# Nanobody variants against ribosomal protein bS20

The target was bacterial small ribosomal subunit protein bS20.

Target sequence: MANHKSAIKRNRQNEKKYERNKAYRTIVKNAIKNVTTEIEAANKDGATLAMKQAEKAISRVASKGVLHKVAASRKISGLAKKVHQLVSAG

Starting nanobody, numbered sequentially rather than by an antibody scheme: QVQLQESGGGLVQAGGSLRLSCAASGRTDDIFIMGWYRQAPGKERELVATIFLYGIPYYADSVRGRFTIARDNAKNTVYLQMNSLNPEDTAVYYCNALSVSDARRRSEDYWGQGTQVTVSS

Backbone model:
């Protein structure tokens, strides 16, 4: 009986963790989309602000182990290049 | 509003190393991006490396693997470690800071005076 109750508890905890990690990944995905949208619109100020928000979100989520460190680095580095090129073109 | 002071430039033999520093002062609260550009005689200013507030870096292809950018937010200072220098790295290196305010929703660039790096063959 105790082992059965422990198995049920572990399943609920795994389901909560899965849903939390999915929510974190969605937050990061949306932050990246916001930066991309501002870059495509050539909105210097909007892209810079969106990038600030995206870096904060990506750094927080990466520190929790939700994203692969290498994949997070590649995504943010690509955006950083584009944002910097946009703001530096002036 | 923001002043940038570069240091660490100089003359070095090919294959050598230098470390540049840039300290920001003034209204530094909104500085998001700090980085380095360089300009060789007769060429346009080009990006070398940038680093965001939370430490995520970006490097130009020509310096990737040789240069390392780092940031100390407590000191509002950015560093550029330059290893395996070659004569093509000879340039004036400029510190850059980009501020952005959530309230103003505007960004502003600030530039240092530049520091000369000369790599002899």
């Amino acid at each position: 009986m105790a082992n059965h109750k422990s198995a049920i508890k572990r399943n609920r905890q795994n389901e909560k963790k899965y849903e939390r990690n999915k929510a974190y990944r969605t937050i990061v995905k949306n932050a990246i989309k916001n930066v991309t949208t501002e870059i495509e619109a050539a909105n210097k100020d909007g892209a810079t602000l969106a990038m600030k928000q995206a870096e904060k979100a990506i750094s927080r989520v990466a520190s929790k182990g939700v994203l692969h460190k290498v994949a997070a680095s590649r995504k943010i580095s690509g955006l950083a290049k584009k944002v910097h090129q946009l703001v530096s073109a002036g | 509003q923001v002043q940038l002071q570069e240091s660490g430039g100089g003359l070095v033999q090919a294959g050598g190393s230098l470390r540049l520093s840039c300290a920001a002062s003034g209204r530094t609260d909104d500085i998001f991006i700090m980085g380095w550009y360089r300009q060789a005689p007769g060429k346009e200013r080009e990006l070398v490396a940038t680093i965001f507030l939370y430490g995520i870096p970006y490097y130009a292809d020509s310096v990737r693997g040789r240069f390392t950018i780092a940031r100390d937010n407590a000191k509002n200072t950015v560093y550029l470690q330059m290893n395996s220098l070659n004569p093509e790295d000879t340039a004036v290196y400029y510190c850059n800071a980009l501020s952005v305010s959530d309230a103003r929703r505007r960004s502003e660039d600030y530039w240092g005076q530049g520091t000369q790096v000369t790599v002899s063959s």

All structures and effects on binding described here came from predicting and scoring complexes, not from measurement.

## V100W, D102V, R105S

Together, V100W, D102V and R105S were predicted to destabilize the complex greatly. In the starting design's CDR3, Val100 lay against target Thr48 and Leu49, Asp102 formed a salt bridge with target Lys52, and Arg105 also leaned on Leu49. The variant could not be placed reliably. Added bulk and the loss of a charge pair were both plausible causes, and the starting design remained the baseline.

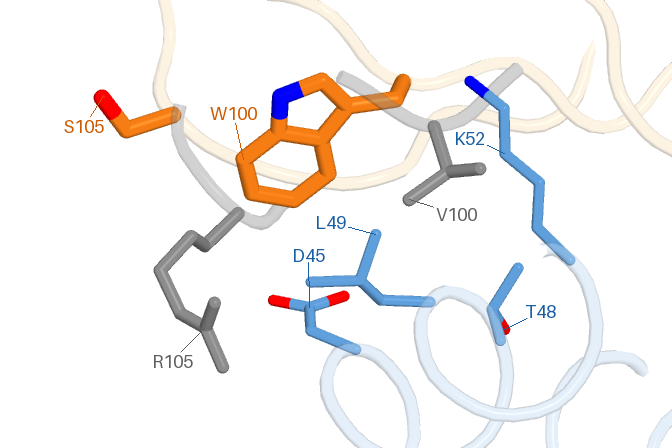
V100W and R105S overlaid on the baseline pose, with old side chains in gray, new ones in orange and target Asp45, Thr48, Leu49 and Lys52 in blue. Only one of the repeated predictions is pictured each time, with dashes for its possible hydrogen bonds; the discussion ignores those that don't recur across predictions.

## Y54E, I56L, R106Y

The variant with Y54E, I56L and R106Y was a poorer predicted binder and was dropped. Binder Tyr54 and Ile56 had both made backbone hydrogen bonds to target Glu55, while Arg106 only grazed target Asp45. No dependable pose emerged, but a glutamate at position 54 may have been repelled by Glu55.

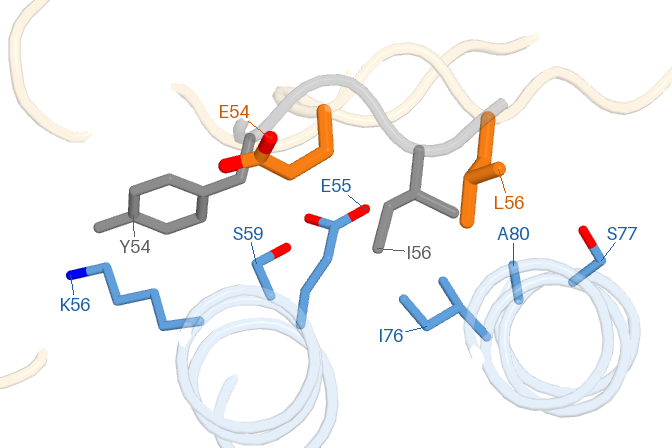
I56L and Y54E near target Glu55, Lys56, Ile76 and Ser77.

## F32Y, I33T, L53R

Combining F32Y, I33T and L53R was inferior by the score, so the baseline stood. Binder Phe32 had rested on target Met51, Lys52 and Glu55, and Ile33 on target His84, while the backbone of binder Leu53 hydrogen-bonded to Glu55. All three replacements added polarity, perhaps at a cost to packing, though the new contacts were too uncertain to tell.

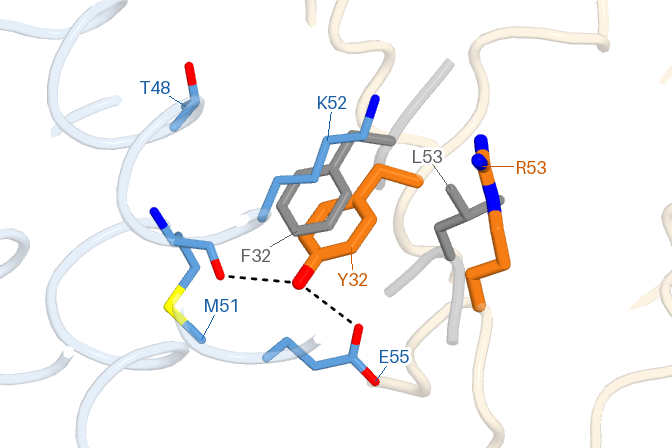
F32Y and L53R beside target Thr48, Met51, Lys52 and Glu55.

## R105G

On its own, R105G was predicted to be harmful and was not kept. Glycine removed the binder side chain that had touched target Leu49, and the binding mode became uncertain. Lost packing or a more flexible CDR3 might have mattered in this background.

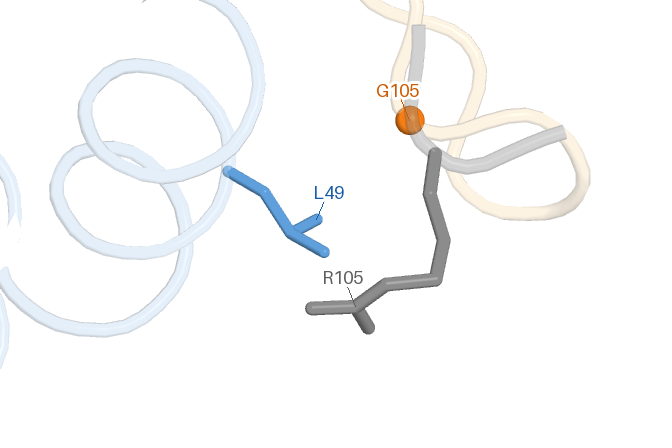
R105G next to target Leu49.

## F32M, L53I, G55W

With F32M, L53I and G55W, the nanobody was expected to be a much weaker binder, and the variant was discarded. Binder Phe32, Leu53 and, marginally, Gly55 had all met target Glu55. Tryptophan in place of glycine could have crowded or strained CDR2, but there was no trustworthy pose to check this against.

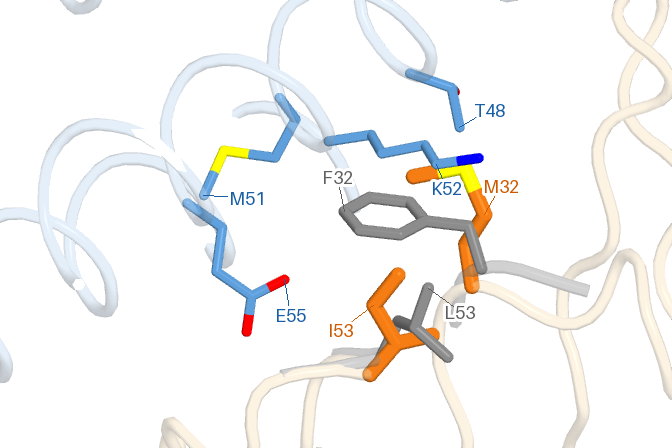
F32M and L53I with target Thr48, Met51, Lys52 and Glu55.

## S107T

The single replacement S107T gave a poorer predicted binder, leaving the baseline unchanged. Binder Ser107 had hydrogen-bonded to target Asp45 through both backbone and side chain, and touched target Thr48. Threonine retains a hydroxyl, and the variant's placement was unresolved, so the contacts did not explain the decline.

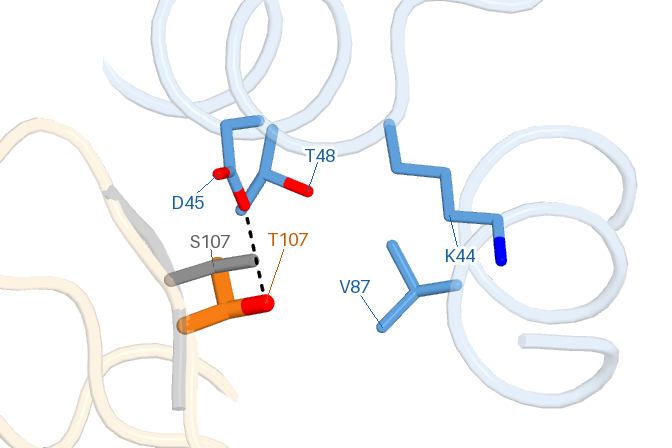
S107T among target Lys44, Asp45, Thr48 and Val87.

## Y58F

Y58F was predicted to stabilize the complex greatly and entered the baseline. In CDR2, Tyr58 had packed against target Ala80 and Lys81. Phe58 kept both and also reached target His84. Elsewhere, binder Phe52 gained contact with His84, and framework Tyr37 settled against target Ala89, hydrogen-bonding to its backbone. Binder Leu47 left His84, and binder Leu53 and Tyr54 lost their backbone bonds to target Glu55.

A hydroxyl is costly to bury without a partner, so removing it probably let the ring sit more comfortably against this helix.

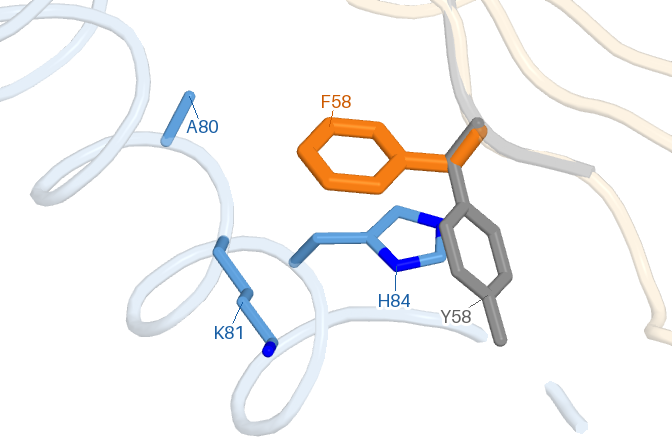
Y58F with target Ala80, Lys81 and His84, the earlier binder overlaid on the variant's pose.

## D29L, L98D, D102G

The set D29L, L98D and D102G was far inferior by the score and was set aside. Binder Asp29 and Asp102 made only glancing contacts in this baseline, whereas Leu98 sat against target Thr48 and Val87. Placing a carboxylate on that largely nonpolar patch was a likely problem, although the variant had no reliable pose and L98D was never tried alone.

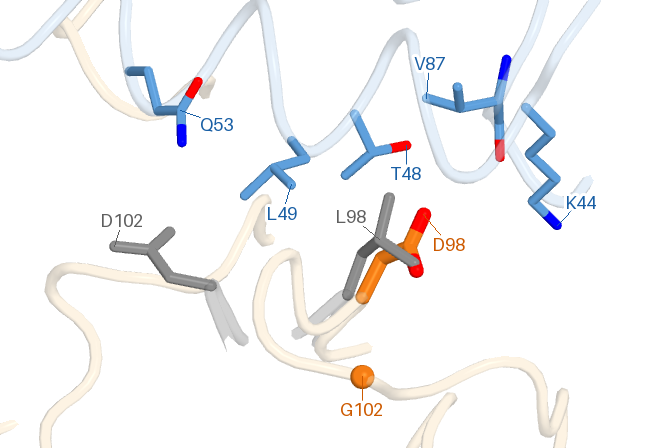
L98D and D102G overlaid on the baseline pose, near target Thr48, Leu49, Gln53 and Val87.

## F32P, Y54F, D109H

F32P, Y54F and D109H made a better predicted binder, and all three were carried forward. Binder Pro32 kept the old ring's contacts with target Thr48 and Lys52 but gave up Met51 and Glu55. Binder Phe54 stayed on target Glu55 and Ser59, exchanged Lys56 for Ile58 and Ile76, and regained a backbone hydrogen bond to Glu55. Those isoleucines plausibly suited a ring without a hydroxyl.

Binder Asp109 had paired with target Lys44. His109 instead hydrogen-bonded to the backbone of target Val87 and lay against Ser88 and Ala89. Salt bridges also formed from binder Asp30 to target Lys56 and from binder Asp102 to target Lys52. The gain could not be assigned to any one replacement.

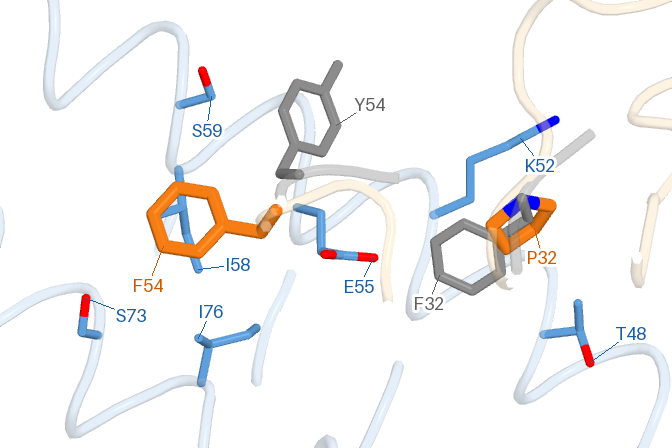
Y54F and F32P with target Thr48, Lys52, Glu55, Ile58, Ser59 and Ile76.

## S101R

S101R was predicted to destabilize the complex and was rejected. Neither serine nor arginine at this CDR3 position touched the target consistently. However, binder Asp102 lost its salt bridge to target Lys52, and binder Arg105 and Phe54 left target Leu49 and Ser59, respectively. The effect therefore seemed indirect, perhaps arising from a change in loop shape.

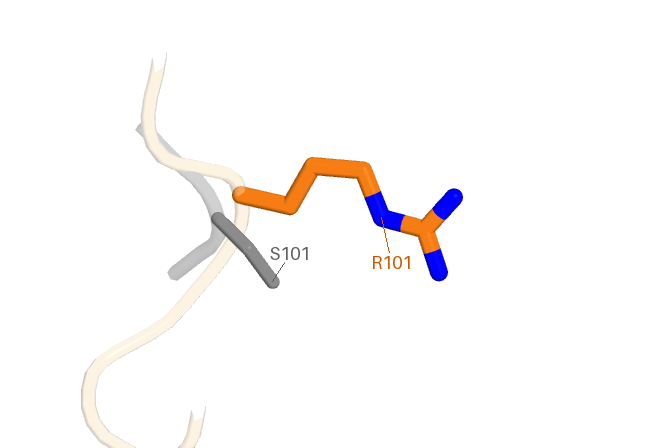
S101R, with no target residue near enough to be drawn.

## L53S, R105G, S107T

The variant carrying L53S, R105G and S107T was superior by the score and became the baseline. Binder Ser53 gave up leucine's contacts with target Glu55 and Lys56, and Gly105 left target Leu49, only brushing Asp45. Binder Thr107 preserved the hydrogen bonds to target Asp45 and the packing on Thr48. Meanwhile, binder Phe54 gained target Met51 and Ala80, although binder Asp30 lost its bridge to target Lys56, and binder Pro32 and Thr50 shed some packing.

R105G and S107T had each been predicted to be harmful in the starting design. Their effects may have depended on each other or on the intervening replacements, or L53S may have outweighed them.

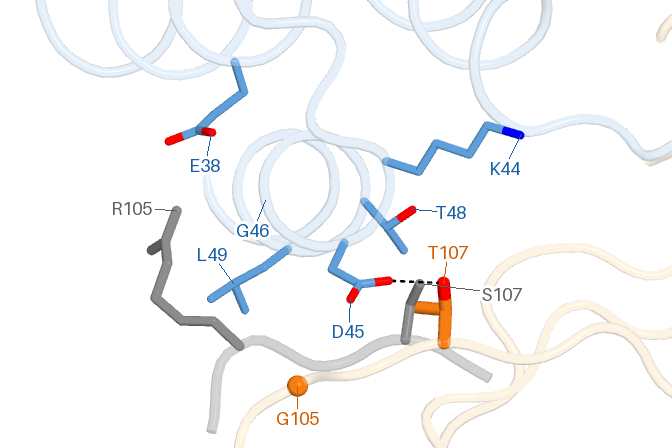
S107T and R105G near target Lys44, Asp45, Thr48 and Leu49.

## P32I, T50S, F58D

A much poorer predicted binder resulted from P32I, T50S and F58D, and none was retained. Binder Pro32 had touched target Thr48, Thr50 had hydrogen-bonded to target His84, and Phe58 had covered target Ala80, Lys81 and His84. The variant found no convincing pose. A short, charged aspartate was probably a poor substitute for the ring, though the other replacements may have contributed.

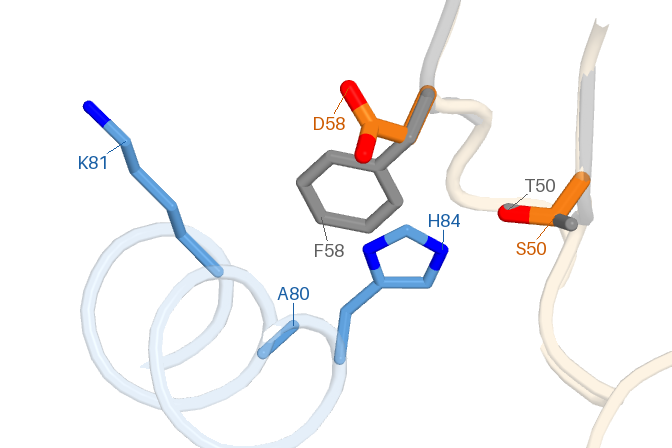
F58D and T50S overlaid on the baseline pose, beside target Ala80, Lys81 and His84.

## P32A, F58L, G105L

P32A, F58L and G105L were jointly predicted to be very harmful, so the baseline held. Binder Leu58 still reached target Lys81 and His84 but not Ala80, and Ala32 only skimmed target Thr48 and Lys52. Binder Phe54 lost target Met51 and Ala80, and the salt bridge that binder Asp30 had by then formed with target Lys52 disappeared. New contacts, including binder Leu105 on target Leu49, apparently did not compensate.

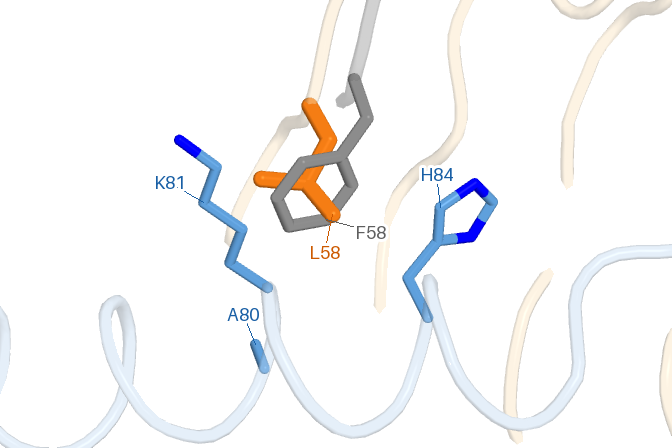
F58L facing target Ala80, Lys81 and His84.

## R106Y, T107M, H109W

The R106Y, T107M and H109W variant was expected to be a far weaker binder and was dropped. Binder Arg106 had hardly engaged the target, but Thr107 and His109 had hydrogen-bonded to target Asp45 and Val87, respectively. Methionine lacks a hydroxyl and tryptophan is much larger than histidine, so both attachments may have suffered. The new contacts could not be established.

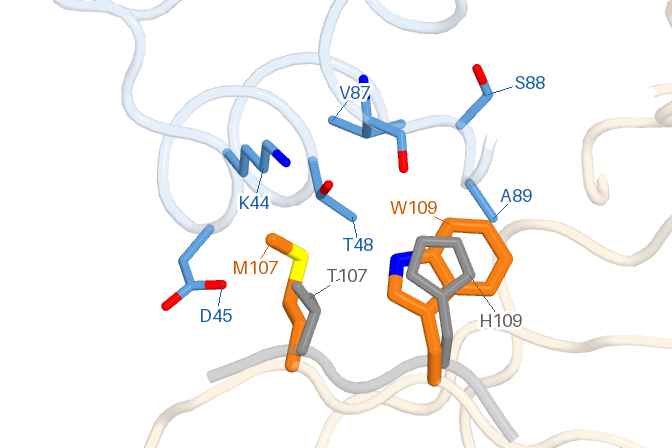
T107M and H109W overlaid on the baseline pose, with target Asp45, Thr48, Val87, Ser88 and Ala89.

## P32L, F52I, F54E

Introducing P32L, F52I and F54E was predicted to destabilize the complex severely, and the baseline was kept. Binder Phe52 had lain on target Ala80, Val83 and His84, and Phe54 on target Met51, Glu55, Ile76 and Ala80. Neither Ile52 nor Glu54 held a steady contact, and the nanobody took a different pose, with its Leu32 just grazing target Arg60. Losing both rings probably removed much of the hydrophobic core of the interface.

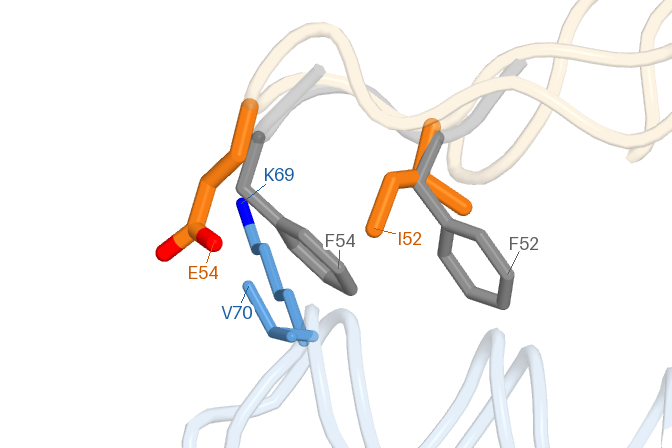
F54E and F52I with target Lys69 and Val70, the earlier binder overlaid on the variant's pose.

## D30S, F58I, R106P

By the score, the combination of D30S, F58I and R106P was far inferior, and it was not adopted. Binder Ile58 kept the ring's packing partners and Pro106 remained peripheral, but Ser30 lost the salt bridge to target Lys52. The pose shifted, breaking the hydrogen bonds from binder Tyr37 and His109 to the backbone of target Ala89 and Val87. The lost charge, the branched side chain or proline's rigidity could each have contributed.

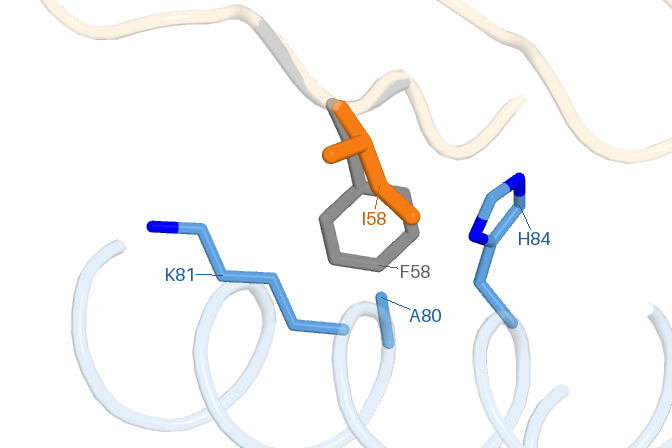
F58I beside target Ala80, Lys81 and His84, the earlier binder overlaid on the variant's pose.

## H109L

H109L alone was predicted to be very harmful and was not kept. Binder Leu109 still touched target Ser88 but lost Ala89 and the hydrogen bond to the Val87 backbone. As the pose shifted, binder Tyr37 moved from target Ala89 to His84 and Ser88, and binder Phe52 left His84. Leucine's side chain cannot hydrogen-bond, which suggested that histidine's bond had helped align the nanobody with the target's C-terminal end.

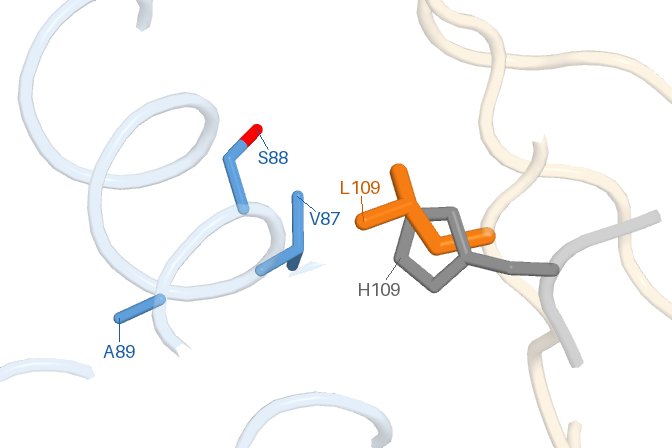
H109L next to target Val87, Ser88 and Ala89.

## Final design: F32P, L53S, Y54F, Y58F, R105G, S107T, D109H

The best design overall was the baseline established by L53S, R105G and S107T. It was a far better predicted binder than the starting nanobody.

Final sequence: QVQLQESGGGLVQAGGSLRLSCAASGRTDDIPIMGWYRQAPGKERELVATIFSFGIPFYADSVRGRFTIARDNAKNTVYLQMNSLNPEDTAVYYCNALSVSDARGRTEHYWGQGTQVTVSS

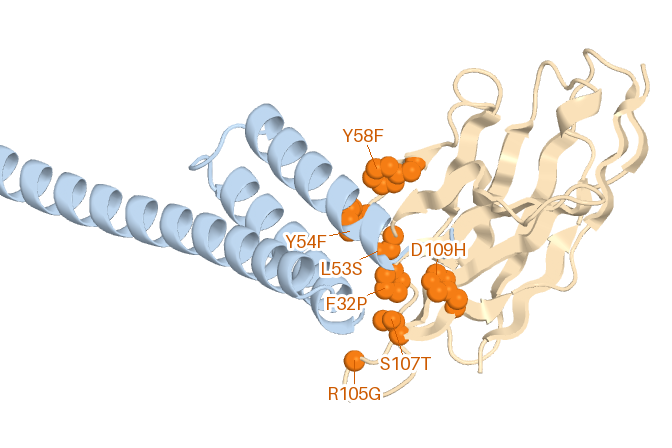
The whole final complex, with the target in pale blue, the binder in pale orange and side chains that differ from the start as orange spheres.

## What the predictions favored against bS20

The predictions favored nonpolar aromatic rings in CDR2. Binder Phe52, Phe54 and Phe58, supported by Ile56, covered the helical surface around target Met51, Ile76, Ala80, Val83 and His84. The evidence was cleanest at position 58, where phenylalanine was far superior to tyrosine by the score.

Around this core, they favored well-placed polar groups: binder His109 and Tyr37 bonding to the backbone of target Val87 and Ala89, a small hydroxyl residue at binder position 107 for target Asp45, binder Thr50 for target His84, and binder Asp30 for target Lys52. Binder Leu98 and Trp111 added nonpolar contact with target Val87 and Ala89.

The predictions disfavored leucine at binder position 109 and arginine at 101, each tried alone. They also disfavored variants with acidic residues at 54, 58 or 98, or aliphatic residues in place of the rings at 52 and 58, although those replacements always came with others. Gly105 and Thr107 were disfavored singly in the starting design yet belonged to the best one, so such replacements are worth judging again once the surrounding interface has changed.